# Fitting a helical minibinder to a β-sheet

How can a small helical protein grip a β-sheet on which oily, polar and charged side chains lie side by side? Covering hydrophobic surface is usually favorable, but a polar group that loses its water needs a new partner. This site on S-adenosylmethionine decarboxylase proenzyme poses that problem to a 73-residue minibinder.

Target sequence: MNALGKHVIAEFYECDYETINNHELVEDIMLKSVDLSGATTIKSVFHRFSPYGVSGVVVVSESHFAIHTWPEYGYCAVDVFTCGDLIDNQAALDYLKEKFGSKNVSVVEMKRGVLNLGVDLHHKPVGN

Starting binder: GLSPKEVREALEELGEKFKRDYKDADRPEGFAAFQQFLADFMNVLAANPDLSSEDRREFMMLMGDLVEEAFNQ

The two are predicted to dock like this:
Amino acid sequence: MNALGKHVIAEFYECDYETINNHELVEDIMLKSVDLSGATTIKSVFHRFSPYGVSGVVVVSESHFAIHTWPEYGYCAVDVFTCGDLIDNQAALDYLKEKFGSKNVSVVEMKRGVLNLGVDLHHKPVGN
Amino acid sequence: GLSPKEVREALEELGEKFKRDYKDADRPEGFAAFQQFLADFMNVLAANPDLSSEDRREFMMLMGDLVEEAFNQ
């Protein structure tokens, strides 16, 4: 059945150091990826850690794109939450791979809200 | 569920916790606090399915505002 949303976790490996350590460039790249996905940006907020690393979020209507970078490992973690809109996540991820210069991307997708169907059975007696 | 007012109060409380956790955090701690805030925020929205689309959009703006406050403190 339909979930309330999806959580996509994309890990980008072997990224270009200078690119993913530059918070202004990371913000520009993330904003463009959101545009390519078909989503409309409401707000973006990015923060640079010293001496390296970037965290940020791009907020769209009922979802968001978040990023954290480890330039010293050539690694970015990107989270995309979507709520059933016409958002082309693959277009966004392909763009991010190209612009970050990443040679390997690993993607995991999780459905959100499915557990709201409400039957509790999440805890079981130990030793059952 | 919670009323829109009660939801806003819960989300703002999450924002205050995030600001405390993020202040002076190193990168691993900052990343963890950020991820936890975003997840908790979305879980509150998911737990309140009766919210209108207008309220949900307003709360997404609030998410951005709360992150901005934490990053700029």

All structures here are predicted, and every verdict on binding is computed from them rather than measured. Each step changes the current lead, the best binder so far, beginning with the starting sequence. Changed residues always belong to the binder, and the partners they touch to the target.

## The sheet and its aromatic rim

Leu38 rests against the target's His64, while Ala25 has no steady partner. Would Ala25Ile + Leu38Lys bind better or worse than the start? Worse, by prediction. Lys38 reaches Ala66 and forms a salt bridge with Asp79, and Ile25 stays unengaged. The bridge may not repay the cost of pulling a charge out of water.

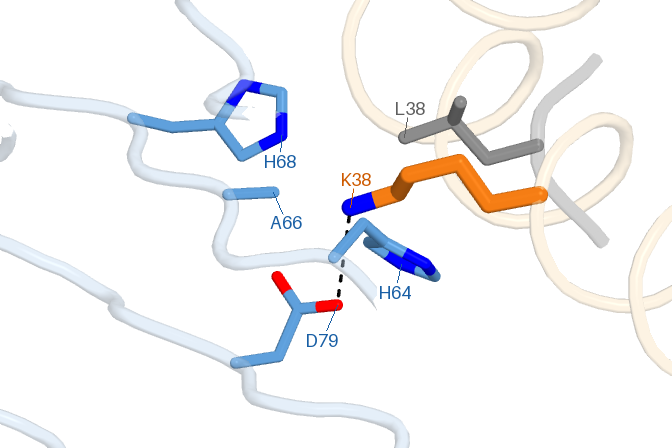
Leu38Lys, with the old side chain gray, the new one orange, and target His64, Ala66 and Asp79 blue. These views use one predicted model apiece and draw its polar contacts as dashes; some don't hold up in repeat predictions, and the text doesn't count them.

Arg27 lies against the target's Phe49 and Tyr52 and pairs with Glu72, while Phe71 covers Val45, Phe46 and His47. Does predicted binding improve with Arg27Pro + Phe71Tyr? No, it worsens. Tyr71 keeps the ring's contacts and adds a hydrogen bond to Ser55, but Pro27 loses the arginine's partners, which is the likelier cause.

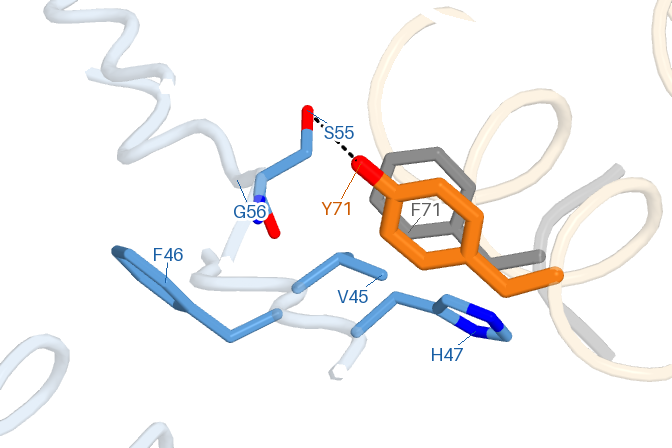
Phe71Tyr with target Val45, Phe46, His47 and Ser55.

Arg27Leu + Asp65Leu replaces the same arginine and an aspartate that pairs with the target's Lys43. What happens to predicted affinity? It falls. Leu27 touches Phe49 and Leu65 touches Lys43, but nonpolar contact apparently cannot make up for the lost salt bridges.

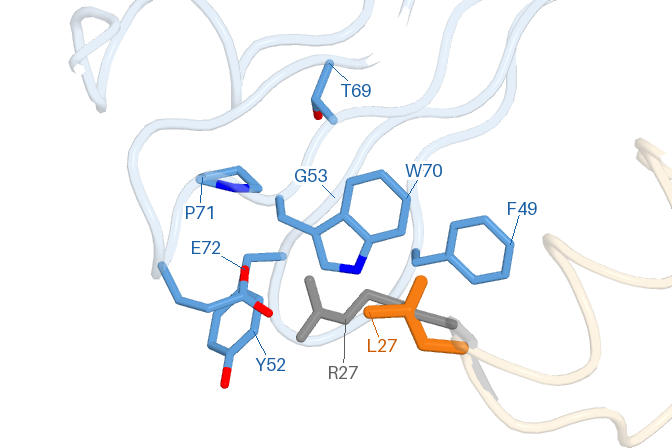
Arg27Leu with target Phe49, Tyr52 and Glu72.

Arg27Trp + Phe34Ile again removes the arginine, along with a ring lying over the target's Ser55, Gly56 and Val57. Should the binder stick better? No, modelled binding is worse. Trp27 spreads over Phe49, Ser55, His68 and Trp70, and Ile34 meets His68. The missing charge opposite Glu72 may matter, though either change could be responsible.

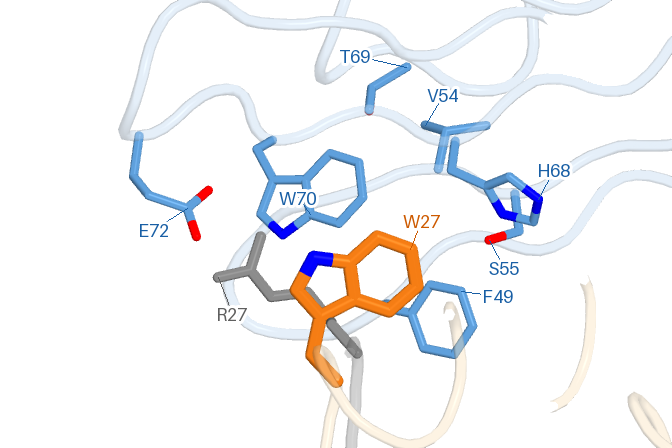
Arg27Trp with target Phe49, Ser55, His68 and Trp70.

## The valine patch and the histidines

Arg56 only grazes the target's Glu62, whereas Val67 sits on Val45 and Val57. Does Arg56Ile + Val67Ala make the association less stable? Yes, far less stable in the prediction. Ile56 leans on Glu62, Ala67 hardly reaches Val45, and the binder's Phe71 loses Phe46. Looser packing may contribute, but its cost cannot be separated from that of losing the arginine.

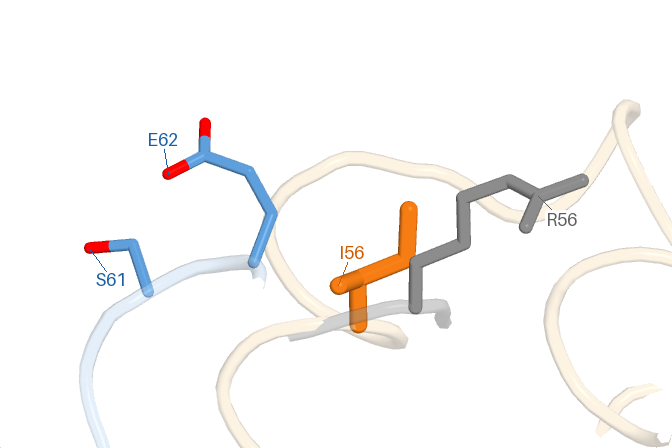
Arg56Ile with target Ser61 and Glu62.

Leu38Tyr + Glu68Gln alters the leucine on the target's His64 and a glutamate that touches Val45 and pairs with Lys43. Is predicted binding better, worse or the same? Far worse. Tyr38 contacts His7, His64 and Phe81, and Gln68 trades the salt bridge for a hydrogen bond. The binder's Phe34 leaves Ser55 and Gly56, suggesting that the bulky tyrosine disturbs how its helix sits.

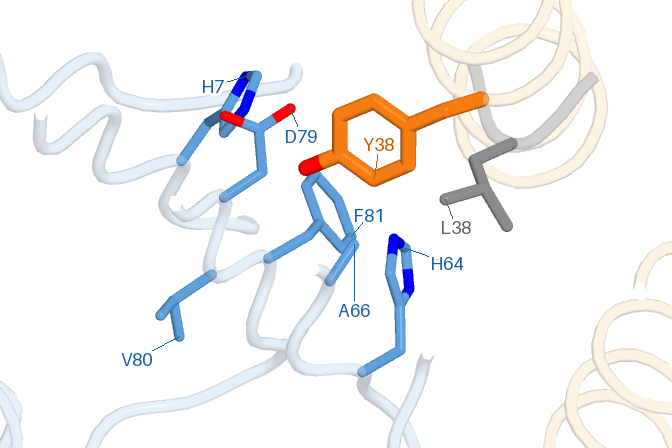
Leu38Tyr with target His7, His64 and Phe81.

Tyr22 touches the target's Phe49 and hydrogen-bonds to His47, and Phe34 covers Ser55 through Val57. Would Tyr22Phe + Phe34Leu bind better or worse than the current lead? Better, by prediction, and both changes are carried forward. Phe22 keeps its neighbors without the hydrogen bond, Leu34 merely brushes Ser55 and Gly56, and the binder's Leu38 gains Val57. A smaller residue at 34 may let the helix settle, though neither change is tested alone.

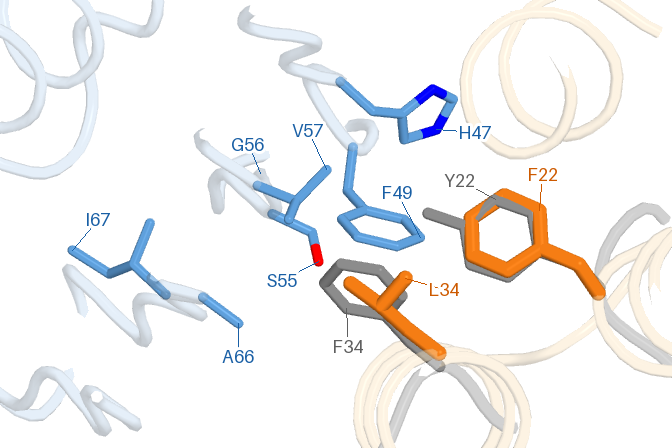
Tyr22Phe + Phe34Leu with target His47, Phe49, Ser55 and Gly56.

Gln35 has no steady partner, and Ala46 now only skims the target's Met1 and Asn2. Does predicted binding improve with Gln35Asp + Ala46Met? Yes, and this variant becomes the current lead. Asp35 hydrogen-bonds to His68, while Met46 reaches Leu4, Phe81 and Arg112. Either gain could outweigh the repulsion expected between Asp35 and the target's nearby Asp79.

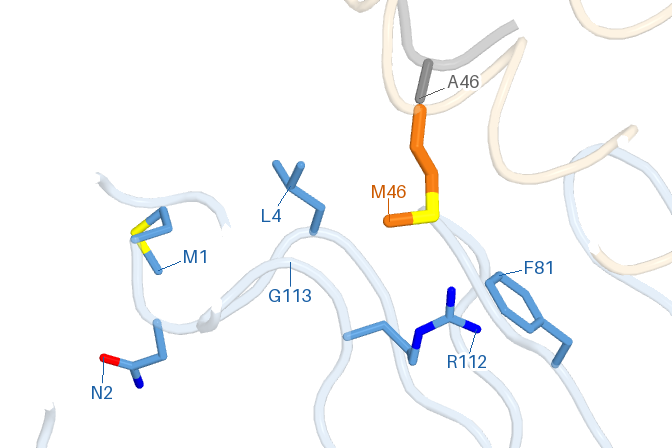
Ala46Met with target Leu4, Phe81 and Arg112.

## The flank around Lys43 and Ser61

Arg57 brushes the target's Ser61, and Met60 lies across Val59, Ser61, Glu62 and Ser63. How does predicted affinity respond to Arg57Leu + Met60Ser? It holds steady, so the current lead stays. Leu57 finds Ile42 and Ser60 hydrogen-bonds to the Glu62 backbone, perhaps offsetting the lost methionine packing.

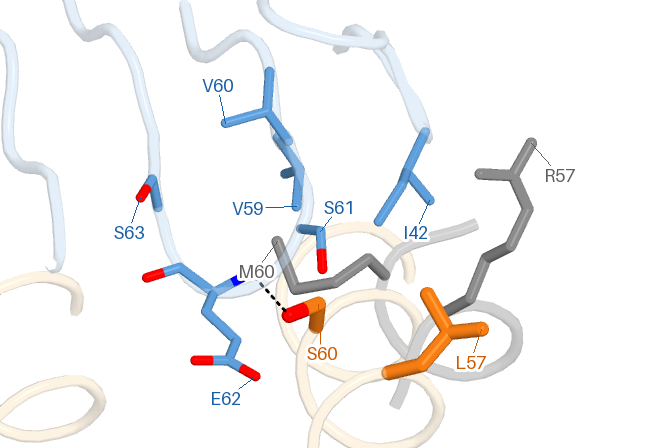
Arg57Leu + Met60Ser with target Ile42, Val59 and Glu62.

Gly64 scarcely reaches the target's Lys43, Val45 and Val59, while Val67 sits on Val45 and Val57. Does Gly64Ala + Val67Ala make the binder stick better? No, modelled binding stays roughly where it was. Ala64 meets Lys43 and Val59 as Ala67 recedes. The added methyl group may compensate, or the earlier large drop with Val67Ala may owe more to Arg56Ile.

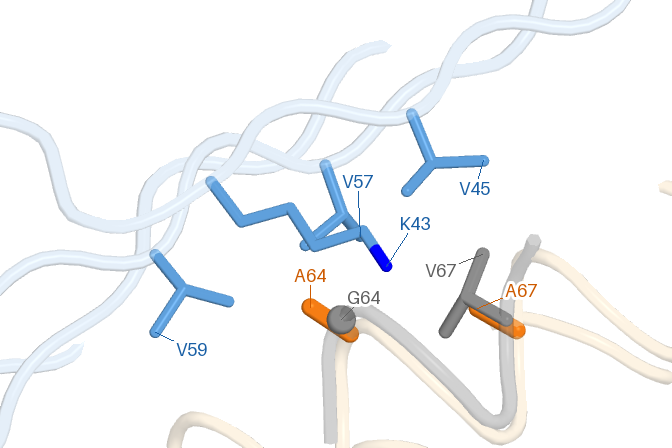
Gly64Ala + Val67Ala with target Lys43, Val45, Val57 and Val59.

Pro28 has no steady partner, and Arg57 makes only glancing contact with the target's Ser61. Does Pro28Asp + Arg57Glu destabilize the association? No, it is predicted to become more stable, and both changes join the current lead. Asp28 hydrogen-bonds to Trp70, the binder's Phe31 gains Val54, and Glu57 makes no lasting contact. The new bond is a plausible reason, although the shift in charge could also contribute.

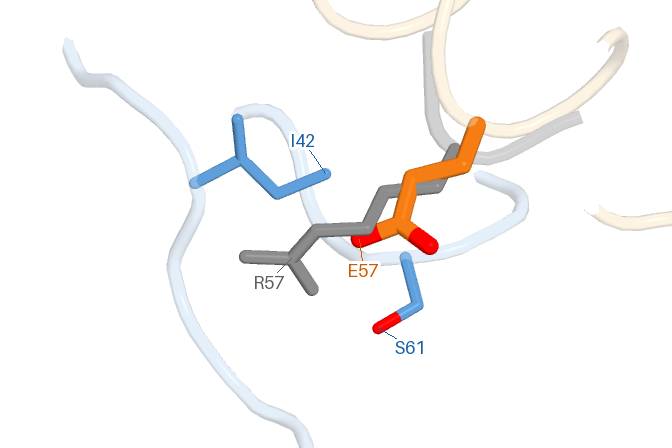
Arg57Glu with target Ile42 and Ser61.

## Around Trp70, Phe49 and Val45

Arg27 now touches the target's Phe49, Tyr52 and Trp70 and pairs with Glu72, while Val67 still covers Val45 and Val57. Is Arg27Asn + Val67Trp better, worse or the same for predicted binding? Far worse. Asn27 retains only Phe49, Trp67 shifts to Gly56 and Val57, and the binder's Phe31 loses Phe49, Val54 and Ser55. Lost charge pairing and added bulk may both unseat the binder.

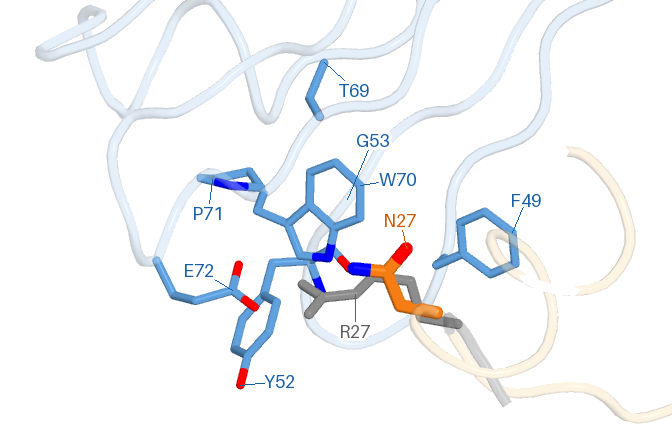
Arg27Asn with target Phe49, Tyr52, Trp70 and Glu72.

Phe31 nestles among the target's Phe49, Val54, Ser55, His68, Thr69 and Trp70, while Gly64 just skims the sheet. Would Phe31Tyr + Gly64Ala bind better or worse? Neither: the prediction is about the same, and the changes are not kept. Tyr31 adds hydrogen bonds to the Val54 and Thr69 backbone, and Ala64 meets Lys43 and Val59. The new bonds may simply replace bonds to water.

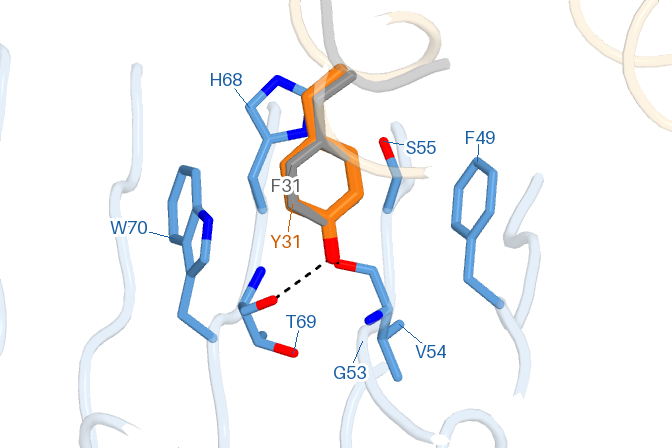
Phe31Tyr with target Val54, Thr69 and Trp70.

Met61 rests on the target's Ile42, and Glu68 pairs with Lys43 beside Val45. Is predicted binding better with Met61Gly + Glu68Arg? No, about the same. Arg68 keeps Val45 but puts a positive charge near Lys43, which now hydrogen-bonds to the Gly61 backbone. The Glu68 salt bridge thus seems dispensable, pointing to tyrosine as the larger problem in Leu38Tyr + Glu68Gln.

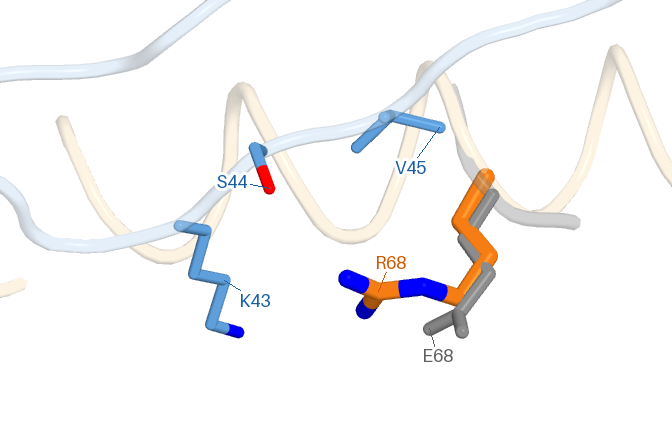
Glu68Arg with target Lys43, Ser44 and Val45.

Phe31Tyr + Met61Lys revisits the ring beside the target's Trp70 and the methionine on Ile42. Which way does predicted affinity move? It holds steady. Tyr31 makes the same backbone hydrogen bonds, while Lys61 hardly reaches Ile42. Together with the previous step, this suggests that methionine at 61 contributes little.

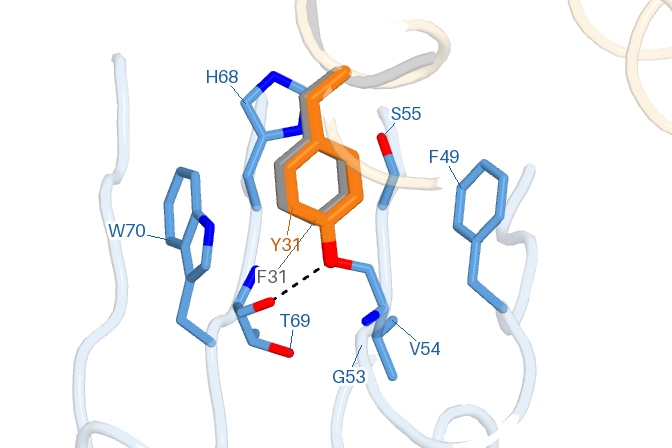
Phe31Tyr with target Phe49, Val54, His68 and Thr69.

Phe22 lies against the target's His47 and Phe49, and Gln36 has no steady partner. Does Phe22Pro + Gln36Arg help the binder stick? No, it makes computed binding worse. Neither new residue holds a contact, and the binder's Phe71 loses Val45 and Phe46, although its Asp24 gains a hydrogen bond to His47. Proline probably costs packing and may also distort the first helix.

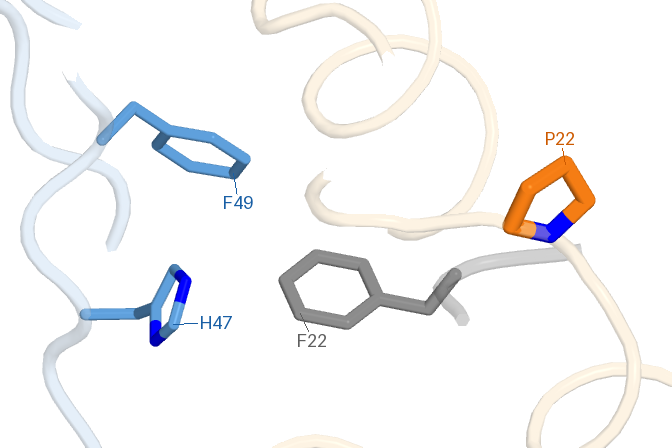
Phe22Pro with target His47 and Phe49.

Phe31 and Leu34 both touch the target's His68 in the current lead. Does Phe31Tyr + Leu34Met make the association less stable? No, predicted stability is about the same. Tyr31 again bonds to the target's backbone, and Met34 extends to Gly56 and Val57 while the binder's Leu38 loses Val57. Packing seems to be redistributed with little net gain.

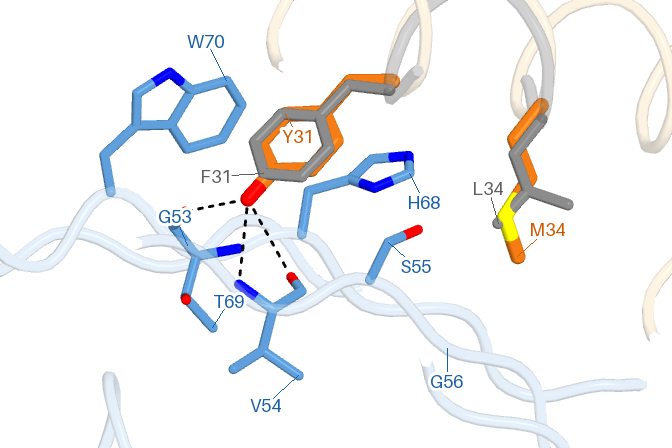
Phe31Tyr + Leu34Met with target Val54, Gly56, His68 and Thr69.

Val67 covers the target's Val45 and Val57, and Phe71 runs along Val45 through His47. Is Val67Asp + Phe71Leu better, worse or the same? About the same in predicted binding. Both new residues keep those partners, and the Leu71 backbone hydrogen-bonds to His47, while the binder's Asp28 loses its bond to Trp70. The contacts do not explain why a charge is tolerated against valines.

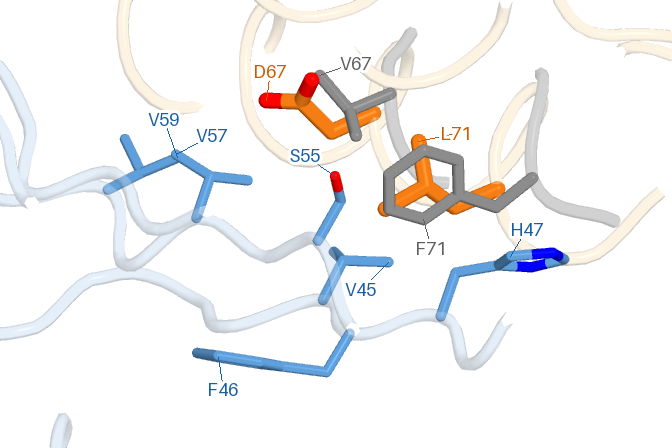
Val67Asp + Phe71Leu with target Val45, His47 and Val57.

Asp28 hydrogen-bonds to the target's Trp70, which also borders the binder's Phe31. Would Asp28Asn + Phe31Met bind better or worse than the current lead? Neither, by prediction. Asn28 only grazes Trp70, and Met31 keeps Phe49, His68 and Trp70. A hydrogen bond from the binder's Arg27 to the Tyr52 backbone may compensate, and the Asp28 bond does not appear essential.

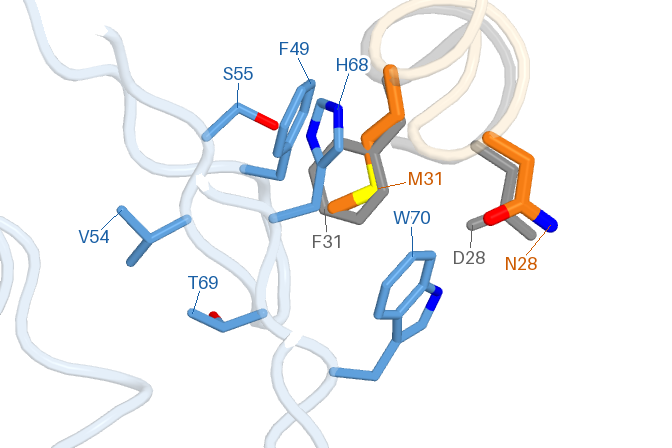
Asp28Asn + Phe31Met with target Phe49, His68 and Trp70.

## The interface as a whole

The best design carries Tyr22Phe + Pro28Asp + Phe34Leu + Gln35Asp + Ala46Met + Arg57Glu. It is predicted to bind far better than the start, with a confidently modelled interface.

Final binder: GLSPKEVREALEELGEKFKRDFKDADRDEGFAALDQFLADFMNVLMANPDLSSEDREEFMMLMGDLVEEAFNQ

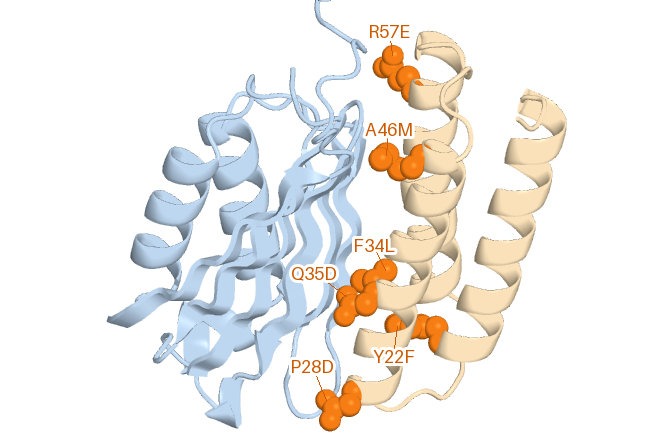
The final complex, with the target pale blue, the binder pale orange and side chains that differ from the start as orange spheres.

What does this target want from a binder? Because the changes come in pairs, each preference is an inference. At the aromatic rim, the predictions favor arginine at binder position 27, able both to lie against the target's rings and to pair with Glu72; every variant that replaces it fares worse. They also favor a ring at 22 against His47 and Phe49, and a sizeable, mostly nonpolar residue at 31, where phenylalanine, tyrosine and methionine all serve.

Over the sheet, they favor leucine at 38 and leucine or methionine at 34. Aspartates at 28 and 35, bonding to the target's Trp70 and His68, accompany predicted gains. So do Glu57 and Met46, though neither holds a steady contact in the final model. The binder's third helix covers the target's Val45, Val57 and Val59 and offers acidic partners to Lys43, but positions 60, 61, 64, 68 and 71 tolerate alternatives in some pairings. Valine is the cautious choice at 67, where outcomes vary widely.

The predictions argue against lysine or tyrosine at 38, proline at 22 and tryptophan at 67, and against assuming that an extra hydrogen bond or salt bridge will pay for itself.